# Side-chain replacements at a nanobody interface with an oxidoreductase domain

The target was an oxidoreductase FAD/NAD(P)-binding domain-containing protein from Pentapetalae.

Target sequence: MKKHIGMIAGGTGITPMLQIIEAILKNPDDSTQVSLIYANVSPDDILLKQKLDVLAASHPNLKIFYTVDNPSKNWMGGTGYISKDMVVKGLPGPSDDSLILVCGPPGMMKHISGDKAKDRSQGELTGLLKELGFTEEMVYKF

Starting nanobody, numbered sequentially: QVQLVESGGGLVQVGGSLRLSCVVSGSDFSSYIMGWYRQAPGKRREMVADIFADVAKQYAGSVKGRFTISRDNAKKTSYLQMNNVKPEDTGVYYCRLLRGRAYWGQGTQVTVSS

Modelled complex:
Amino acid sequence: MKKHIGMIAGGTGITPMLQIIEAILKNPDDSTQVSLIYANVSPDDILLKQKLDVLAASHPNLKIFYTVDNPSKNWMGGTGYISKDMVVKGLPGPSDDSLILVCGPPGMMKHISGDKAKDRSQGELTGLLKELGFTEEMVYKF
Amino acid sequence: QVQLVESGGGLVQVGGSLRLSCVVSGSDFSSYIMGWYRQAPGKRREMVADIFADVAKQYAGSVKGRFTISRDNAKKTSYLQMNNVKPEDTGVYYCRLLRGRAYWGQGTQVTVSS
Repeated sequence: MKKHIGMIAGGTGITPMLQIIEAILKNPDDSTQVSLIYANVSPDDILLKQKLDVLAASHPNLKIFYTVDNPSKNWMGGTGYISKDMVVKGLPGPSDDSLILVCGPPGMMKHISGDKAKDRSQGELTGLLKELGFTEEMVYKF
Repeated sequence: QVQLVESGGGLVQVGGSLRLSCVVSGSDFSSYIMGWYRQAPGKRREMVADIFADVAKQYAGSVKGRFTISRDNAKKTSYLQMNNVKPEDTGVYYCRLLRGRAYWGQGTQVTVSS
């Protein structure tokens, strides 16, 4: 019964994700599994990529998948908007032991989970995560 | 079994301060989102603050700058420091732990009086 945190970030939405990743990884007693999908326009736009790659290489409980709209010639990650297939392959499925964190531009938020409500509450779960069977309690929007 | 027990509620004067505590019993604590929510009479339960680890904090706009959420992982405790309280802060305050499902405490009453 290992806790698994899935993360979906776009652009500067990586900031709260990295804070959480580092907090988990610096605690050797914390065996939480972390899977991140990080979407950007191009490979050059990926903030903190070198740091993220080093963390993933040195910590087996961290897995990262990058997707970009405009790949370079040698790009080996995903291409395009985050799809259902990417989520199914890259993140934990719905369960009482998994939590999906989402932070990114408004378009990504609408596509993935729906926006936060205007009063800063989590708002209704919609979009790709709802279609995949996640419930509102399984998804946290930053 | 995960259980959450709030304490520290009570009567507080407008402009005053109050500190709420939530002790979590059960297995894990460190990688959960802890939060404080409140419900005023005739209103829906609303988020007040959330914290992940000791770093990623979010606040409702109505309490930002006045309330501070914190946690002590060694004591499995979440805190809500309420400063400069206002009448609209009156309500039942619930501790919440989120881990793919939500766990809730029974709530503690906070009443702001002039």

All structures and effects on binding were predicted by computer, not measured.

## CDR2 and CDR3 along the target's helices and loops

The first candidate, F52->I in CDR2, increased predicted affinity and became the parent sequence. The phenylalanine had rested against target I5 and I20. Isoleucine kept I20 and exchanged I5 for Y140 and F142, while binder V55 gained contact with the target's helical I20 and A23. The smaller, branched side chain probably let the loop settle more closely into this hydrophobic surface.

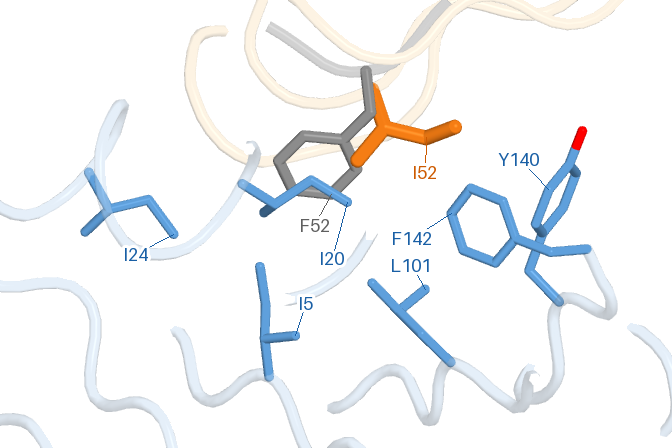
F52->I near target I5, I20, Y140 and F142, with the old side chain in gray, the new one in orange and target residues in blue. Each close-up shows one of several predicted models, with close polar atoms joined by dashes; the text counts only contacts that most of the models share.

In CDR3, R101->K left predicted affinity essentially unchanged and was not retained. Both positively charged side chains lay against D96 in a target loop.

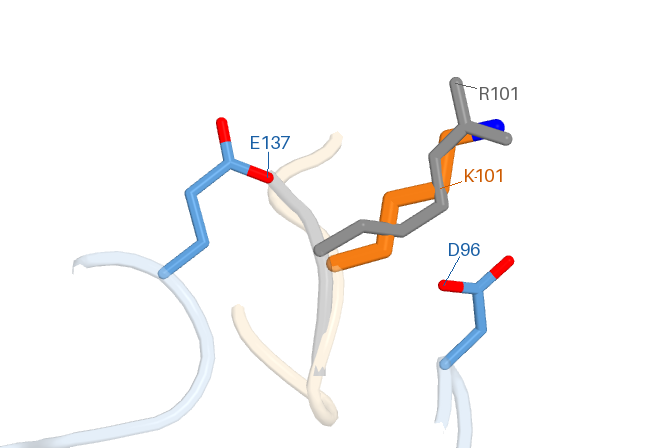
R101->K beside target D96 and E137.

R99->T, also in CDR3, was computed to be favorable and was carried forward. Arginine had formed a salt bridge with target D97. Threonine instead hydrogen-bonded to the backbone of target D96, and its main chain paired with that of target S98. A short polar residue apparently suited this approach to the strand better than a long charged one.

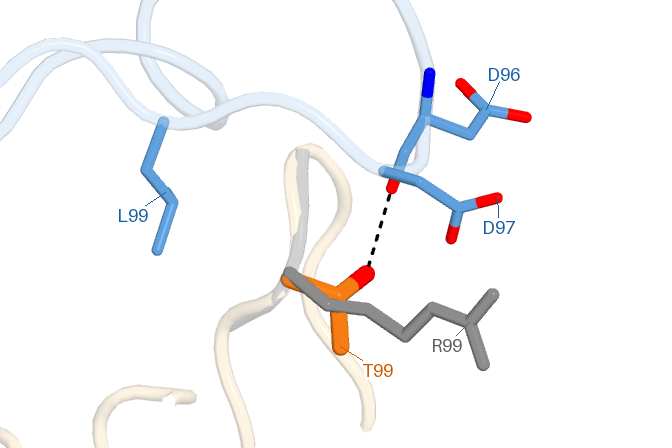
R99->T with target D96, D97 and L99.

The candidate A56->V + R101->K was predicted to bind more tightly, and both replacements entered the parent sequence. In CDR2, alanine had touched target I20 and F142; valine's additional methyl groups also reached the helical P16 and Q19. Lysine stayed against target D96. Because R101->K had been neutral alone, the gain probably came from valine's fuller packing.

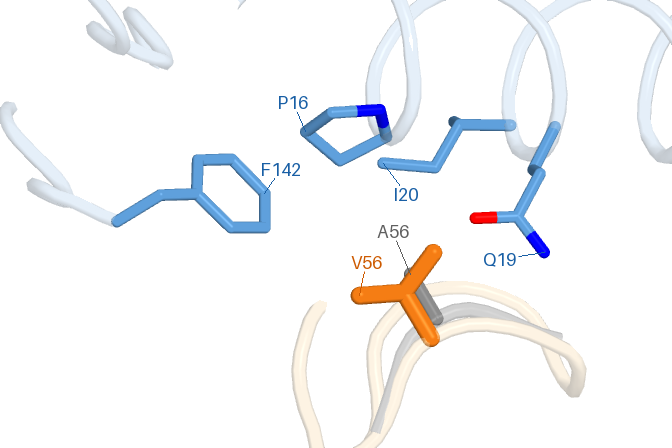
A56->V among target P16, Q19, I20 and F142.

The reversal K101->R made no appreciable difference to predicted binding, so lysine remained. The contact with target D96 persisted, supporting valine as the source of the preceding gain.

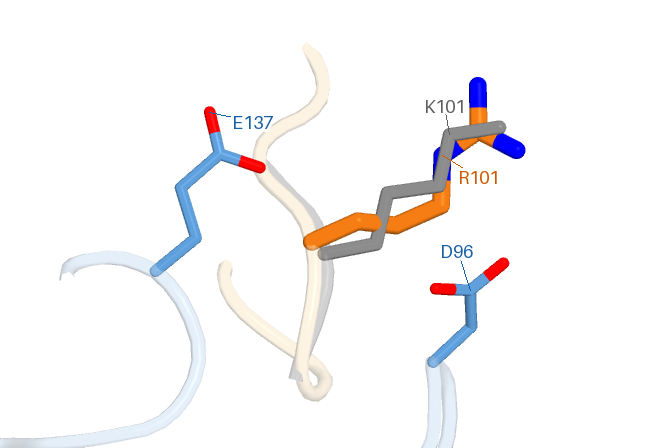
K101->R next to target D96 and E137.

## CDR1 and the target's N-terminal segment

S30->Q was predicted to be tolerated, without benefit, and was set aside. Serine had only grazed target K3 and D30. With glutamine, the binder's main chain hydrogen-bonded to K3, but binder Q58 lost its packing against target Y140.

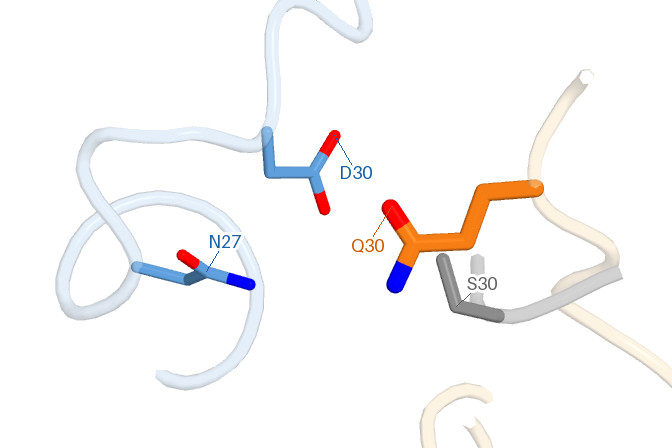
S30->Q near target N27 and D30, with the old binder superimposed on the new pose.

Predicted affinity also held steady with D28->E, which was not adopted. Both acids formed a salt bridge with target K3, and the longer glutamate's added packing against that lysine brought no evident advantage.

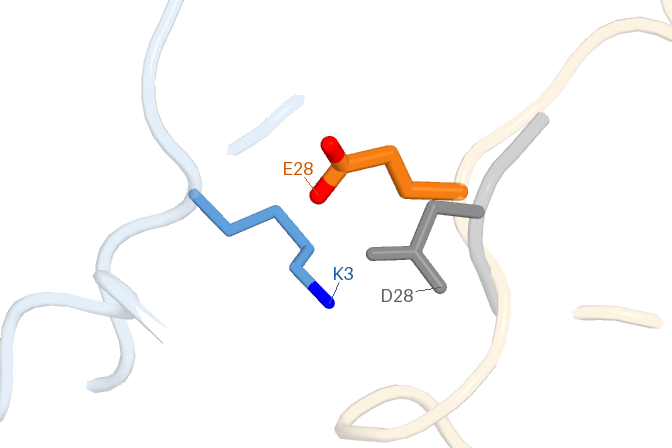
D28->E opposite target K3.

## The surface between the target's strands and helix

I33->F + D50->Y was computed to be strongly unfavorable and was discarded. In the parent sequence, I33 of CDR1 lay against target L99 and Y140, while D50 of CDR2 packed against and hydrogen-bonded to Y140. The candidate could not be placed reliably on the target, so its contacts were unknown. Two added aromatic rings may have crowded Y140, although neither replacement was examined alone.

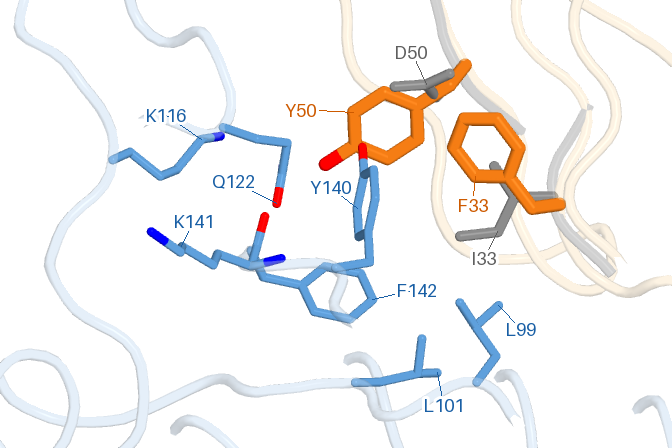
I33->F + D50->Y near target L99, Y140 and F142, with the candidate superimposed on the earlier design's pose.

With A53->I in CDR2, predicted binding stayed about the same, and alanine was kept. It had scarcely reached target A23, whereas isoleucine packed against I24 in the same helix. Binder S31 lost its own contact with I24, suggesting that one contact had simply displaced another.

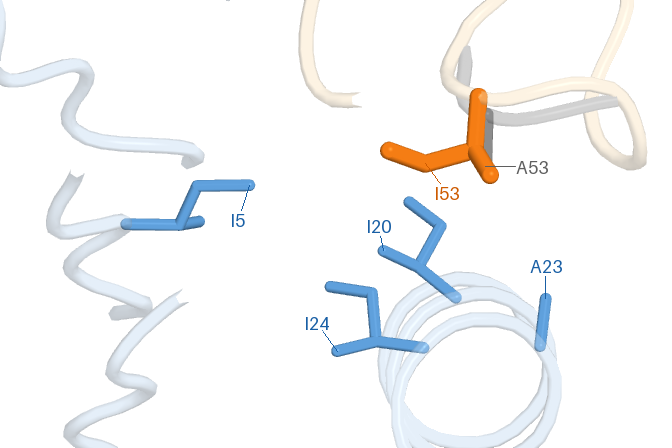
A53->I alongside target I20, A23 and I24.

## CDR3 and the acidic loop

K101->H had little effect on predicted affinity and was not taken up. Histidine lay against target D96 as lysine had. Since histidine is mostly uncharged at neutral pH, a full positive charge seemed unnecessary here.

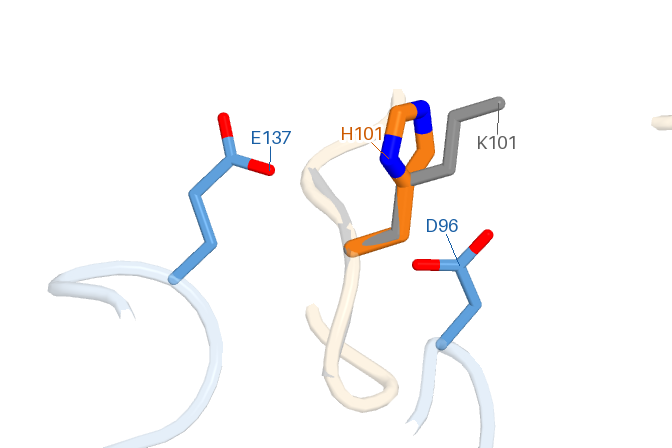
K101->H by target D96 and E137.

Predicted affinity decreased with T99->L, and threonine was retained. Leucine packed against target K3 and D97 but lacked threonine's hydrogen bonds to the backbone of target D96 and S98. Binder G100 took over the pairing with S98, while binder D28 lost its salt bridge to target K3 and binder S31 its contact with target I24. Like the original arginine, leucine was larger than threonine and had no hydroxyl, so a small hydrogen-bonding side chain probably seated the loop best.

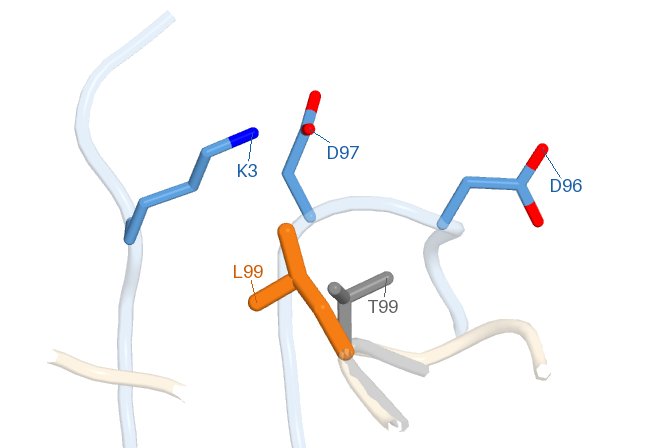
T99->L with target K3, D96 and D97.

## CDR1 against the target's strands

Y32->F was predicted to be advantageous and gave the new parent sequence. Tyrosine had packed against target K3 alone, whereas phenylalanine also reached the strand residues I5 and L99. Binder F29 gained contact with K3, and binder D28 traded its salt bridge with that lysine for a main-chain hydrogen bond. Binder Q58 ceased to pack against target Y140. Removing the hydroxyl probably allowed the ring to enter a nonpolar site without burying a polar group.

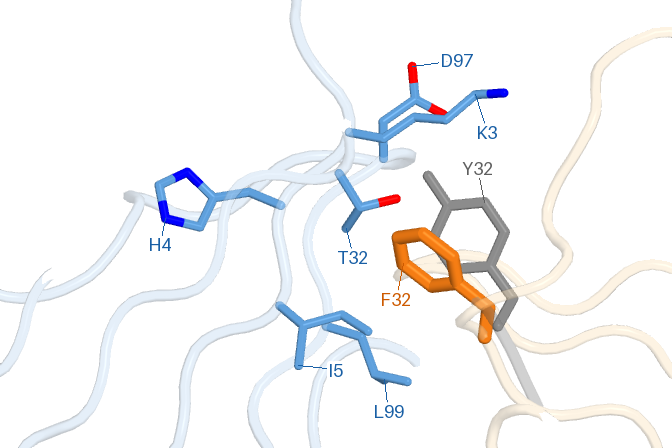
Y32->F among target K3, I5, T32 and L99.

The candidate F32->L + G100->S was predicted to bind much more weakly and was dropped. Leucine kept target I5 and reached L101, but lost K3 and L99. Binder D28 and F29 also let go of K3, and binder S31 of target I24. In CDR3, glycine had only skirted the target around S95 to L99, E137 and M138; serine packed against D96 and hydrogen-bonded to its backbone. Loss of the ring, loss of glycine's flexibility, or both could have been responsible.

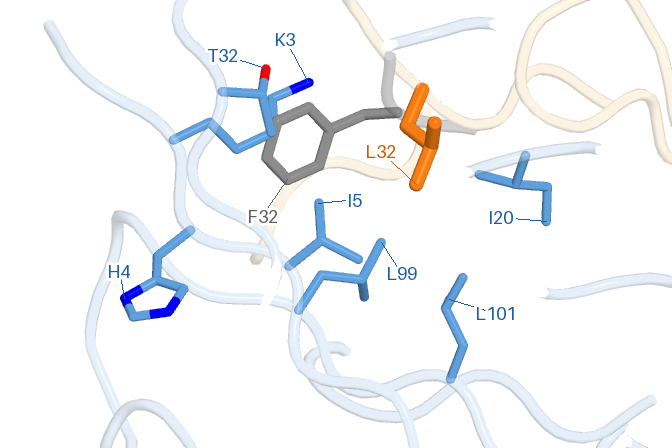
F32->L near target K3, I5, L99 and L101.

## Around target Y140 and the neighboring loops

Q58->W in CDR2 sharply decreased predicted affinity and was rejected. Glutamine had made only marginal contact with target K116, Y140 and F142, while tryptophan packed against both aromatic residues. These added contacts did not explain the decline, though the bulky indole may have been difficult to accommodate.

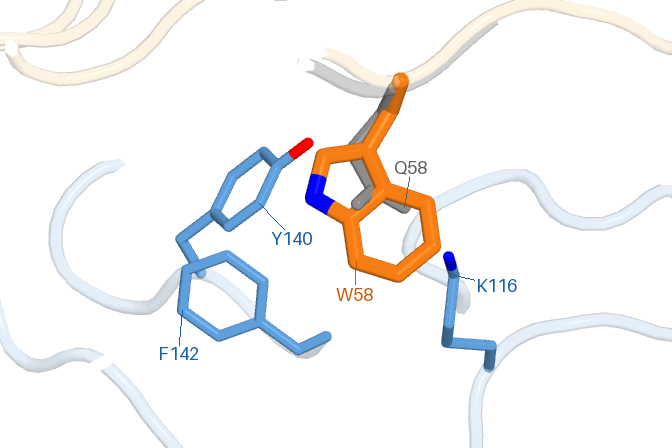
Q58->W beside target K116, Y140 and F142.

In CDR3, L98->V was predicted to be severely damaging, so leucine stayed. It had packed against target L99 and E137, which the shorter valine hardly reached, and binder D28 lost its main-chain hydrogen bond to target K3. Leucine's extra length appeared necessary to fill this space.

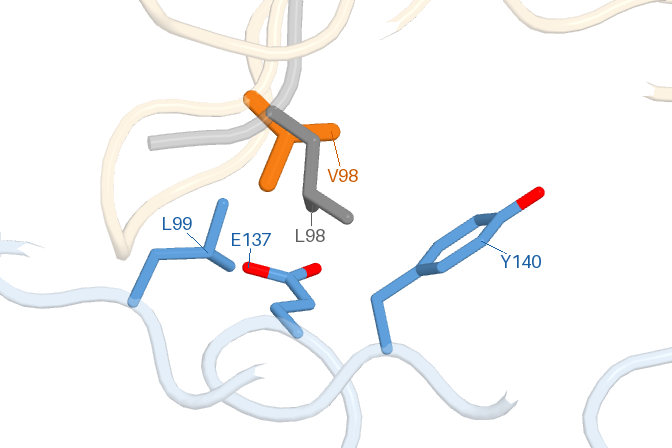
L98->V with target L99, E137 and Y140.

A large decrease in predicted affinity followed S31->Y + D50->N, and neither replacement was kept. In CDR1, serine had touched target I24 and T32 and hydrogen-bonded to D30; tyrosine packed against I24 and D30 but lost T32 and the hydrogen bond. Asparagine preserved aspartate's packing and hydrogen bond with target Y140. Binder Q58 gained both kinds of contact with Y140, while binder D28 lost its hydrogen bond to target K3. Either the bulk at position 31 or the missing charge at 50 might have accounted for the result.

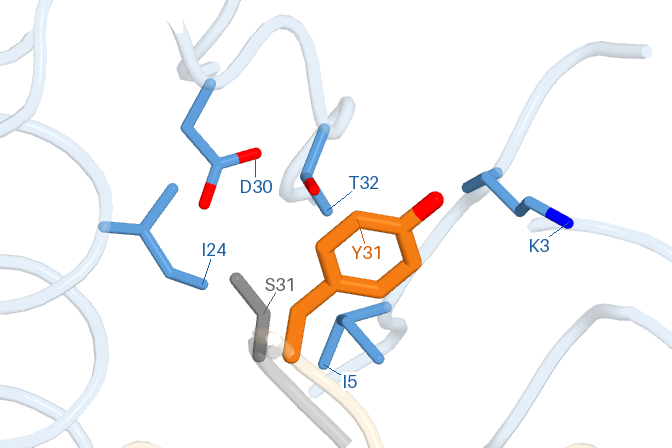
S31->Y near target I24, D30 and T32.

K101->R, tried in the parent sequence that now contained F32, was again computed to be neutral and was not adopted. Arginine made the same contact with target D96 as lysine.

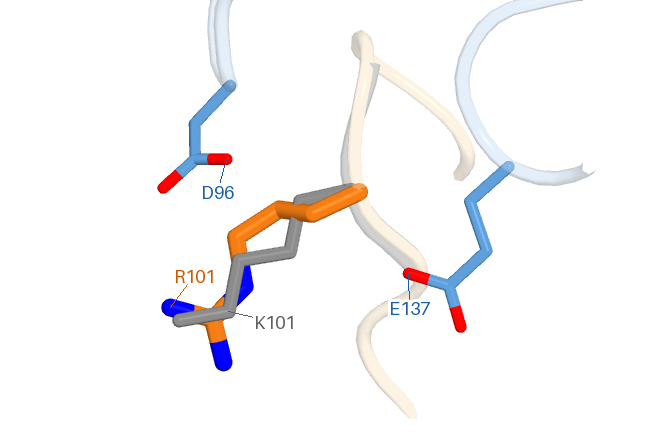
K101->R adjacent to target D96 and E137.

## The resulting interface

The best design carried Y32->F, F52->I, A56->V, R99->T and R101->K. It was predicted to bind far more tightly than the starting nanobody, with a confidently modelled interface.

Final sequence: QVQLVESGGGLVQVGGSLRLSCVVSGSDFSSFIMGWYRQAPGKRREMVADIIADVVKQYAGSVKGRFTISRDNAKKTSYLQMNNVKPEDTGVYYCRLLTGKAYWGQGTQVTVSS

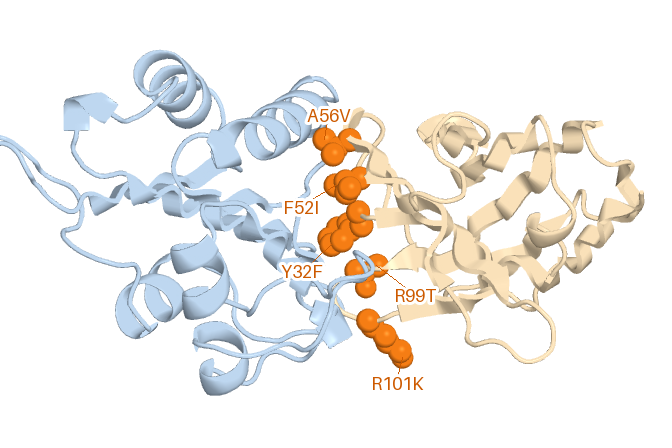
The final complex, with the target in pale blue, the binder in pale orange and side chains that differ from the start as orange spheres.

The predictions favored closely fitted nonpolar side chains on the target's hydrophobic face. Binder I52 and V56, with V55 alongside, covered the patch formed by target P16, I20, A23, Y140 and F142. A phenyl ring at binder position 32 reached target I5 and L99, and leucine at 98 spanned target L99 and E137. At the acidic loop, the preference was for a small polar threonine at binder position 99, hydrogen-bonded to the target backbone. Binder position 101 accepted lysine, arginine or histidine, and the replacements at 28, 30 and 53 mattered little.

The predictions argued against shortening binder L98, placing tryptophan at 58, or using arginine or leucine at 99. They also favored keeping binder S31, I33, D50 and G100, although these were changed only within paired replacements. Overall, predicted binding benefited from side chains of matching size and polarity, and added bulk or extra contacts alone did not ensure a gain.